Side-chain preferences of a minibinder against the resolvase RuvC

The target was RuvC from Nocardioidaceae, an enzyme that resolves Holliday junctions, and the sequence used may represent one domain of it. Its site was largely helical, with nonpolar side chains lying among charged ones.

Target sequence: MLRVLGANATAGTLWFVIADDAVLSTPDTVSFQLASGKSRSDALRAGADELAAFLQRHKVDRVALAEPQPTQTTYQSLLGRMTVEIVLEFGASAVGIELERVSRQRIKASLGLDGRGSTSDFAKTYIDEPLAPHWTKKRDVAAMAALACS

Starting minibinder, 71 residues: MDIVERGYKTLDRYFKDISKYGPEEVIALRELFEELMKSSSVKDPFDIISKLLDFVEKVFKRLEKKKKKKR

Modelled complex:
């Protein structure tokens, strides 16, 4: 009876999957981005409120946030990742939900995987039925993080 | 643990991953965080984190300019 929200941050967008006793499903909102047209402080507050409500609405018990993988990316994209990860931490904290950061190595160990590859590569063989929309390199990673914490 | 401290730790992790270009920036981020936490006029966690992110953005823009000049 453990409901885990898997999350993966890419360039200012969070991608989500729910694992309910390791059964994957899609929440009512598959992604999150900060609002535009506000000061940074106001956007952070609005985002934290939105994510807190989202977590409560879905009765999430734990958040599993995939750690960033080594990748070539711009500093702008990195700033976006940092920002949305912090907003998710604030949202989870506001409703008393534990957030755990899950490394690729942790995912491998928890799920009994071996060999080389990205988390997305492992998802191709570990998860039989991809979820729509926005699966590959986005929600597949979120799913793997959620399963590792289930 | 305070949510502001959690936000700072997230930024610190990312900065340490990129600190090869400027370890001084890791120290400067910590000093800014400590200064903001001591300020009696700035207690809103969203304002504090916003200021830290503004600093990170300035650092990243500077690092991006250095990257363009290395050929």
């Amino acid at each position: 009876m453990l409901r885990v929200l898997g999350a993966n941050a890419t360039a200012g967008t969070l991608w989500f999957v729910i694992a309910d006793d390791a059964v994957l499903s899609t929440p009512d909102t598959v992604s999150f981005q900060l609002a535009s047209g506000k000061s940074r402080s106001d956007a952070l507050r609005a985002g934290a409120d939105e994510l807190a409500a989202f977590l409560q609405r879905h009765k999430v018990d734990r958040v599993a946030l995939a750690e960033p993988q080594p990748t070539q990316t711009t500093y702008q994209s990195l700033l976006g990742r940092m920002t949305v990860e912090i907003v998710l931490e604030f949202g989870a904290s506001a409703v008393g939900i534990e957030l755990e950061r899950v490394s690729r190595q942790r995912i491998k160990a928890s799920l009994g995987l071996d060999g080389r590859g990205s988390t997305s590569d492992f998802a191709k063989t570990y998860i039989d039925e991809p979820l729509a929309p926005h699966w590959t390199k986005k929600r597949d990673v979120a799913a793997m993080a959620a399963l590792a914490c289930s | 643990m305070d949510i502001v401290e959690r936000g700072y730790k997230t930024l610190d992790r990312y900065f340490k991953d990129i600190s090869k270009y400027g370890p001084e920036e890791v120290i400067a981020l910590r000093e800014l965080f400590e200064e903001l936490m001591k300020s009696s006029s700035v207690k809103d966690p969203f304002d504090i984190i916003s200021k830290l992110l503004d600093f990170v953005e300035k650092v990243f823009k500077r690092l991006e300019k250095k990257k363009k000049k290395k050929r």

The binder's first helix met target residues P68, M82, E85, I86, E89 and R101, while its third ran from R45 and F90 past R40 to Y75. Below, binder residues are identified by position, and labels such as M82 always denote the target. Each mutant was made from the best design so far, the incumbent. All structures and effects described here were predicted by a model, and none was tested experimentally.

The first mutant combined Y to D at position 14, L to E at 53 and E to L at 64. Predicted binding was severely impaired. No reliable complex emerged, but the tyrosine had lain against P68, L78 and M82 and hydrogen-bonded to E85, while the leucine had met R40 and L44. Placing acids at these partly nonpolar sites was probably costly.

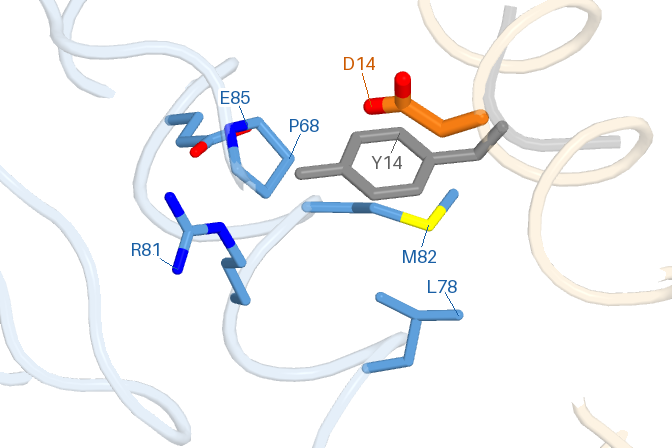
Y to D at position 14 beside target P68, L78, R81, M82 and E85, with the old side chain gray, the new one orange and target residues blue. The close-ups each come from a single predicted structure, whose polar contacts are dashed; the text follows the consensus of the predictions, so the two can differ.

With L to I at position 11, G to A at 22, F to E at 55 and K to E at 61, the binder was expected to bind more tightly, and it became the incumbent. The isoleucine kept the leucine's contacts with M82 and I86, and the other three positions made no lasting target contact. Position 13 newly packed against R101, and 53 against I86. A subtle reseating may have helped, but no single mutation could be credited.

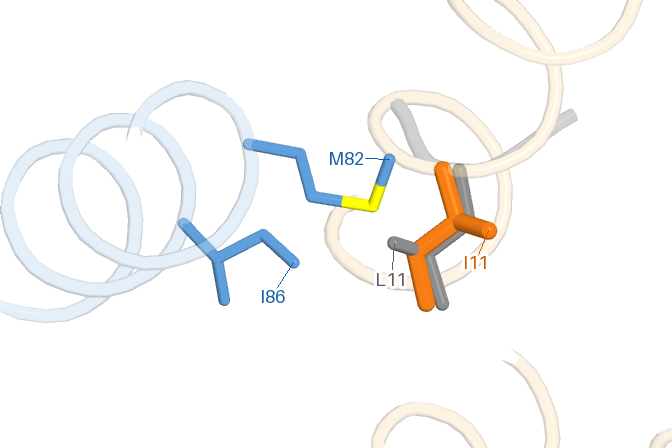
L to I at position 11, with target M82 and I86.

For I to F at position 11, F to D at 46 and F to M at 60, much weaker binding was computed. The complex could not be modelled reliably. In the third helix, the ring at 46 had covered L44, R45, A48 and F90, and that at 60 had covered Y75, L78, L79 and M82. Aspartate in particular seemed a poor substitute for such packing.

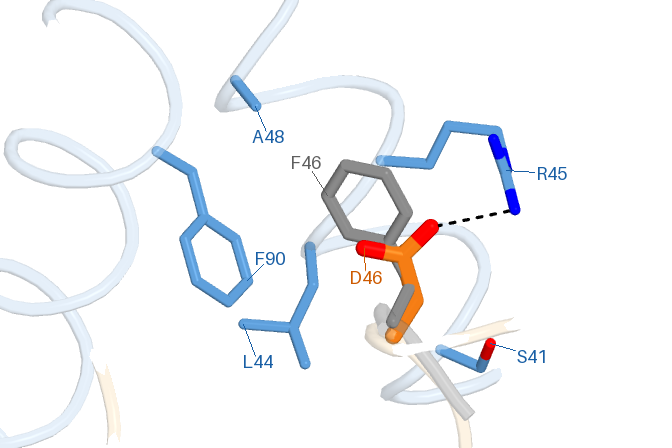
F to D at position 46, with target L44, R45, A48 and F90.

Against the incumbent, T to Y at position 10, L to Q at 53 and V to Y at 56 were together predicted to bind far more weakly. No dependable arrangement was found. Glutamine may have been too polar for the L44, M82 and I86 surface, and the tyrosines too bulky beside I86 and L79.

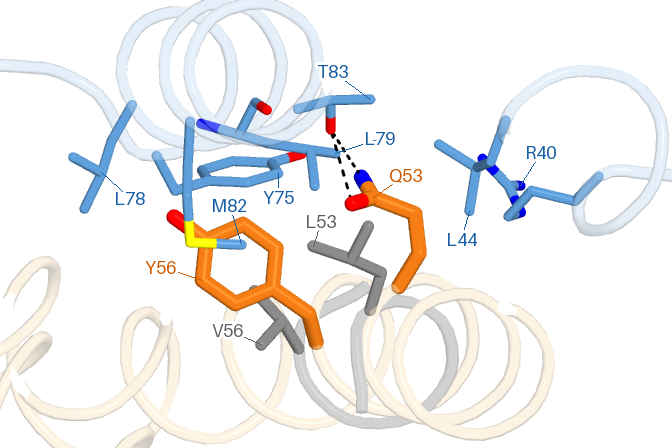
L to Q at position 53 and V to Y at 56, with target R40, L44, L79, M82 and T83.

T to W at position 10, I to V at 11 and L to M at 53 were evaluated next, and the prediction was strongly unfavorable. Tryptophan reached M82 but gave up the threonine's hydrogen bonds to E89 and R101. Valine no longer held M82 or I86, and methionine exchanged L44, M82 and I86 for L79. Nonpolar character alone apparently did not ensure a fit.

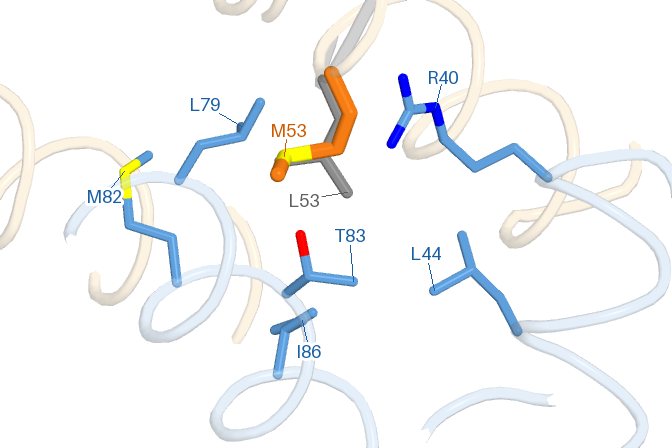
L to M at position 53, with target R40, L44, L79, M82, T83 and I86.

Modelled binding of the mutant carrying Y to F at position 14, S to L at 50 and L to V at 53 was greatly impaired. Phenylalanine retained most of the ring's packing but lost P68 and, lacking a hydroxyl, the bond to E85. Leucine at 50 gained L44 while forfeiting a hydrogen bond to the S41 backbone, and the shorter valine fell away from L44, T83 and I86.

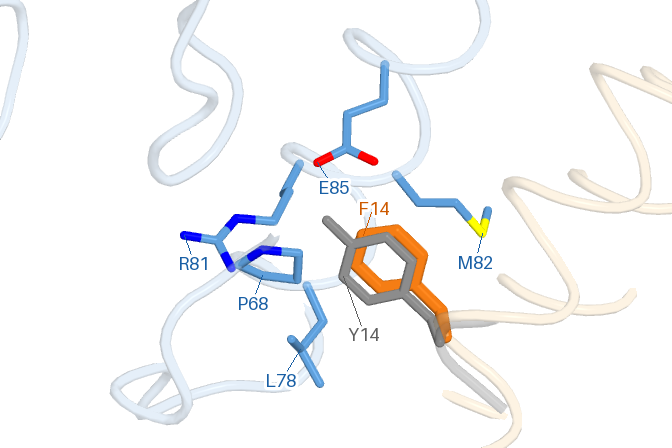
Y to F at position 14, with target P68, L78, R81, M82 and E85.

Taken together, R to K at position 13, F to L at 46 and L to S at 63 were expected to bind less tightly than the incumbent. Lysine left R101 for a salt bridge with E67, and serine still touched Y75. Leucine at 46 missed A48, while positions 53 and 56 lost L44 and L79, suggesting that looser packing outweighed the added charge pairing.

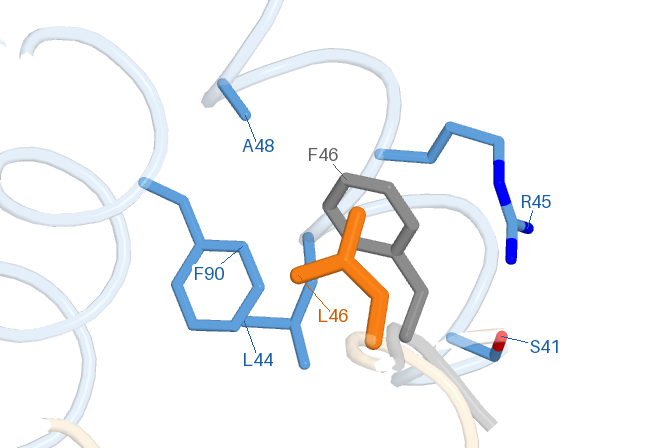
F to L at position 46, with target L44, R45, A48 and F90.

The computed result for R to I at position 13, Y to E at 21, D to S at 44 and I to P at 49 was weaker binding. Isoleucine stayed against R101, and glutamate gained a hydrogen bond to Y75. However, serine in the loop gave up the salt bridge to R45, and proline traded I86 for L44 while possibly straining the third helix.

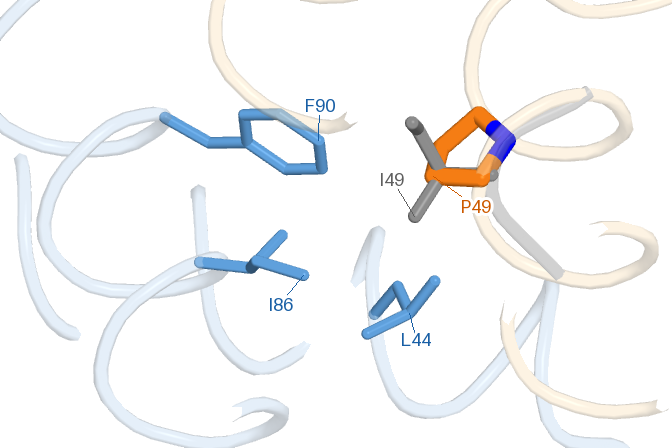
I to P at position 49, with target L44, I86 and F90.

Y to H at position 14, F to V at 46 and V to R at 56 gave a mutant predicted to be far weaker than the incumbent. It had no trustworthy bound structure. Two large rings had been replaced by smaller groups and a charge introduced where valine had met L79 and M82, any of which could have disrupted packing.

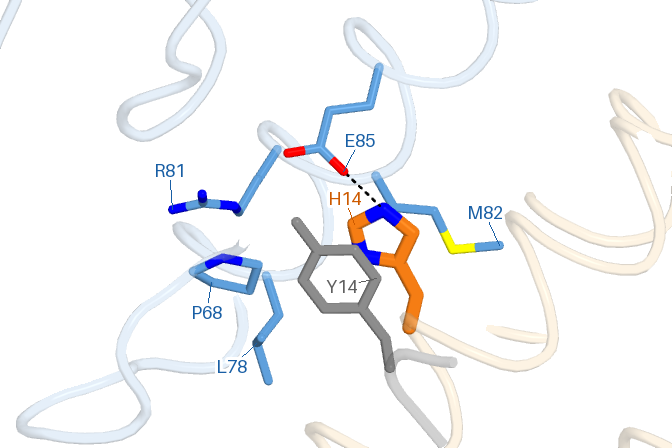
Y to H at position 14, with target P68, L78, R81, M82 and E85.

When G to I at position 7, I to Y at 18, F to L at 46 and D to K at 47 were assessed, the forecast was highly unfavorable. The larger first-helix residues added packing, 7 against I86, E89 and F90 and 18 against Y75 and L78. Yet leucine again missed A48, and lysine lost the aspartate's hydrogen bond to S41 while bringing a like charge near R45.

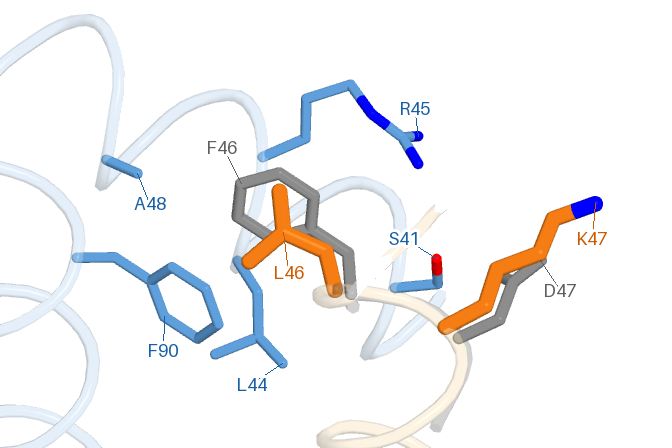
F to L at position 46 and D to K at 47, with target S41, L44, R45, A48 and F90.

With Y to D at position 14, F to Q at 46, E to S at 57 and L to N at 63, predicted binding was badly impaired. The model settled on no credible complex. Both rings had given way to polar groups, and serine could not reproduce the glutamate's salt bridge to R40.

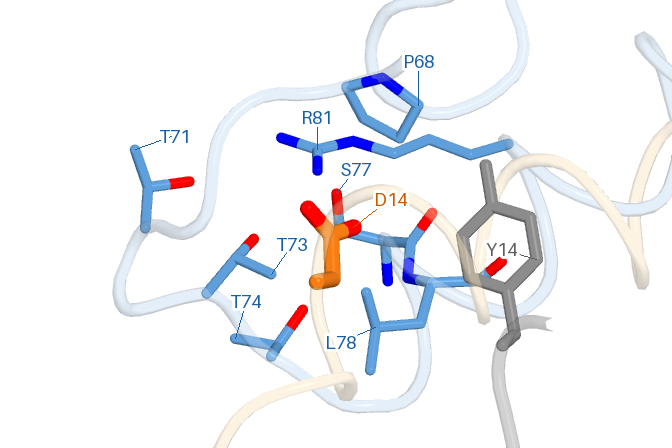
Y to D at position 14, with the mutant overlaid on the earlier design's pose and target P68, T74, S77, L78 and R81 drawn.

As a set, T to A at position 10, R to H at 13, I to A at 18 and E to N at 64 were expected to bind much less tightly. Alanine at 10 kept I86 but could not hydrogen-bond to E89 or R101, and histidine left R101 and only grazed P68. Position 18 lost its marginal contact with Y75, which asparagine at 64 still met. The first helix thus appeared less well supported.

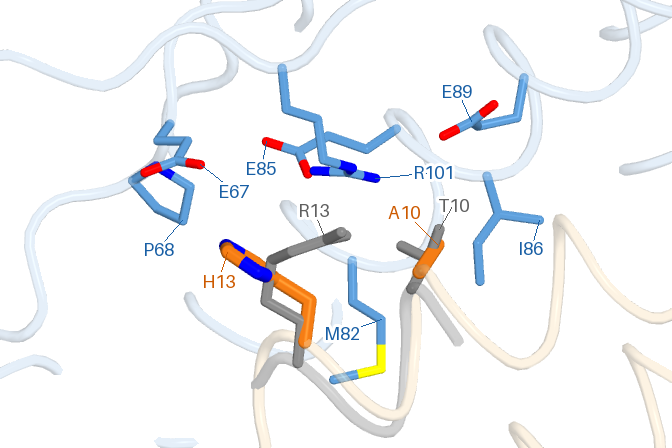
T to A at position 10 and R to H at 13, with target P68, I86, E89 and R101.

For I to A at position 49, L to M at 53 and V to A at 56, the calculation gave much weaker binding. Position 49 lost I86, position 53 lost M82, and 56 scarcely reached L79 and M82. The alanines probably left the nonpolar middle of the interface underfilled.

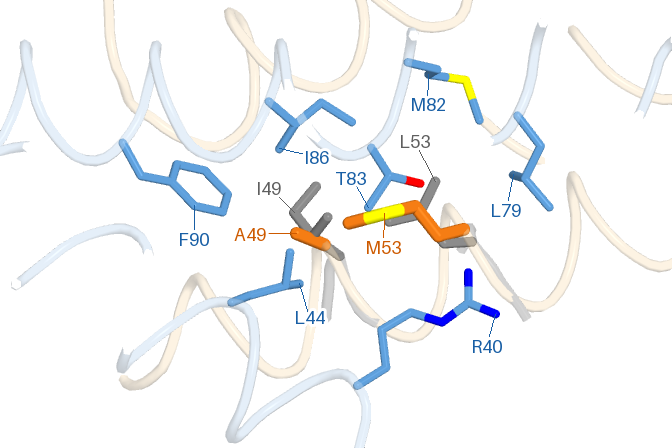
L to M at position 53 and I to A at 49, with target L44, M82, T83, I86 and F90.

Compared with the incumbent, I to L at position 3, T to I at 10 and R to I at 13 were predicted to bind more strongly, and all three were carried forward. Leucine kept F90 but not S93. Isoleucine at 10 replaced hydrogen bonds with packing against E85, I86 and E89, while that at 13 touched R101 without the arginine's like charge. Relieving this repulsion may have helped, although the same mutation had appeared in an earlier, less favorable combination.

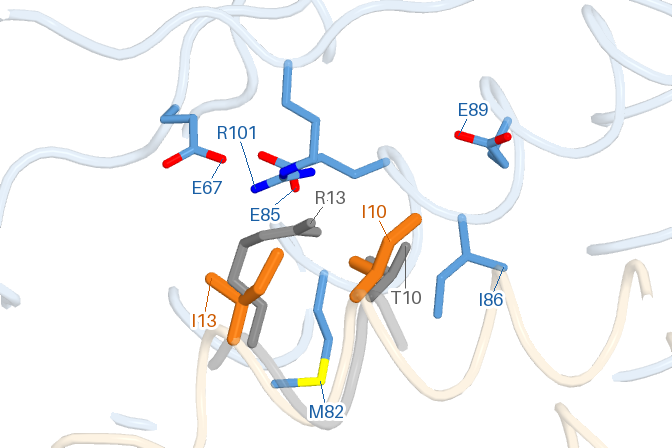
T to I at position 10 and R to I at 13, with target E85, I86, E89 and R101.

Evaluation of I to V at position 11, I to Q at 13, P to L at 45 and L to R at 63 returned a very unfavorable prediction. Valine moved from M82 and I86 to F90, glutamine lost R101, and the salt bridge from position 6 to E89 disappeared, suggesting a shifted first helix. Retained F90 packing at 45 and a new hydrogen bond from 63 to Y75 did not compensate.

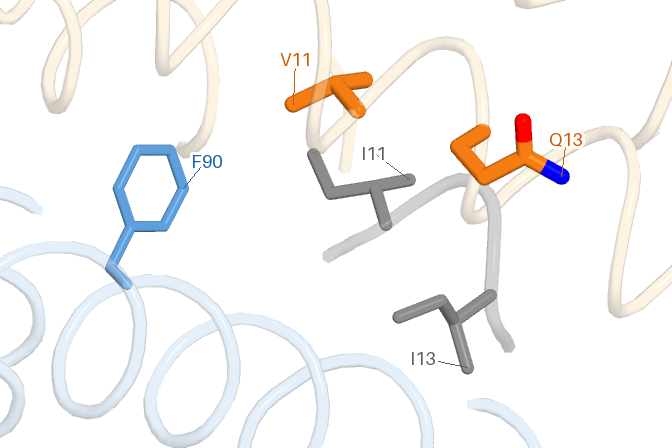
I to V at position 11 and I to Q at 13, with target F90 and the old binder overlaid on the new pose.

Binding was modelled as severely impaired for Y to E at position 14, S to Q at 50, L to M at 53 and D to P at 54. No convincing complex was obtained. Glutamate would have put an acid beside E85, while proline removed a salt bridge to R40 and probably disturbed the third helix.

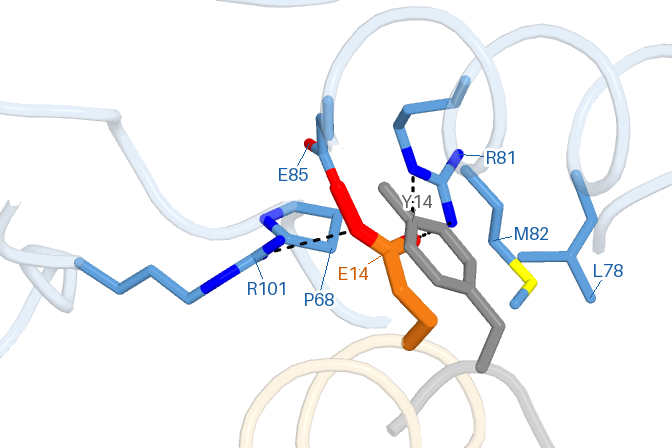
Y to E at position 14, with target P68, L78, R81, M82 and E85.

The mutant with R to P at position 6, I to L at 13 and E to P at 64 was expected to bind less tightly than the incumbent. Leucine preserved the R101 contact, but proline at 6 lost the salt bridge to E89, and proline at 64 only brushed Y75. Both prolines fell within helices, where their missing backbone hydrogen-bond donors may have added to the cost.

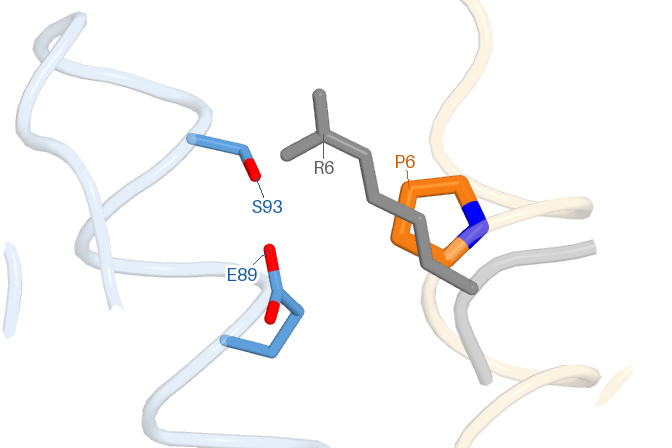
R to P at position 6, with target E89 and S93.

The best design was therefore the fourteenth mutant, which had a confidently modelled interface and was predicted to bind better than the start. It carried L at position 3, I at 10, 11 and 13, A at 22, and E at 55 and 61.

Final sequence: MDLVERGYKIIDIYFKDISKYAPEEVIALRELFEELMKSSSVKDPFDIISKLLDEVEKVFERLEKKKKKKR

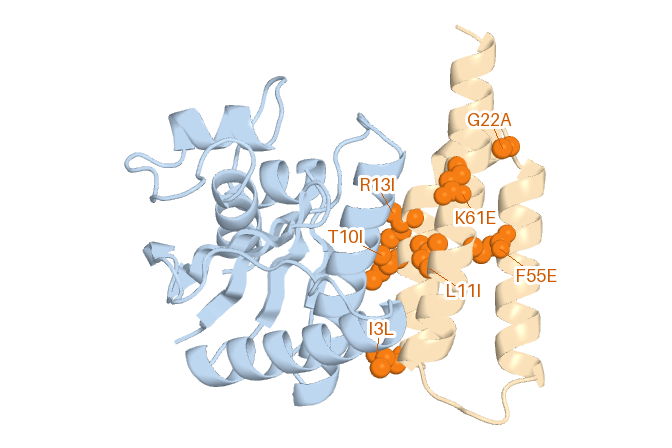
The final complex, with the target pale blue, the binder pale orange and side chains differing from the start as orange spheres.

Because mutations came in groups, the preferences at individual positions remained inferences. The predictions favored close nonpolar packing along target L79, M82, I86 and F90, supplied by isoleucines at binder positions 10, 11 and 49, leucine at 53, valine at 56 and phenylalanines at 46 and 60. They also favored tyrosine at 14, combining a broad ring with a hydrogen bond to E85, and an uncharged aliphatic residue at 13 beside R101. Around this core, the preferred design placed acids at 44, 54 and 57 against R45 and R40, hydrogen-bonding residues at 47 and 50 against S41, and arginine at 6 against E89. The predictions argued against shrinking the core side chains or making them polar, replacing the residues at 14, 46 or 53 even conservatively, and introducing proline into the contacting helices.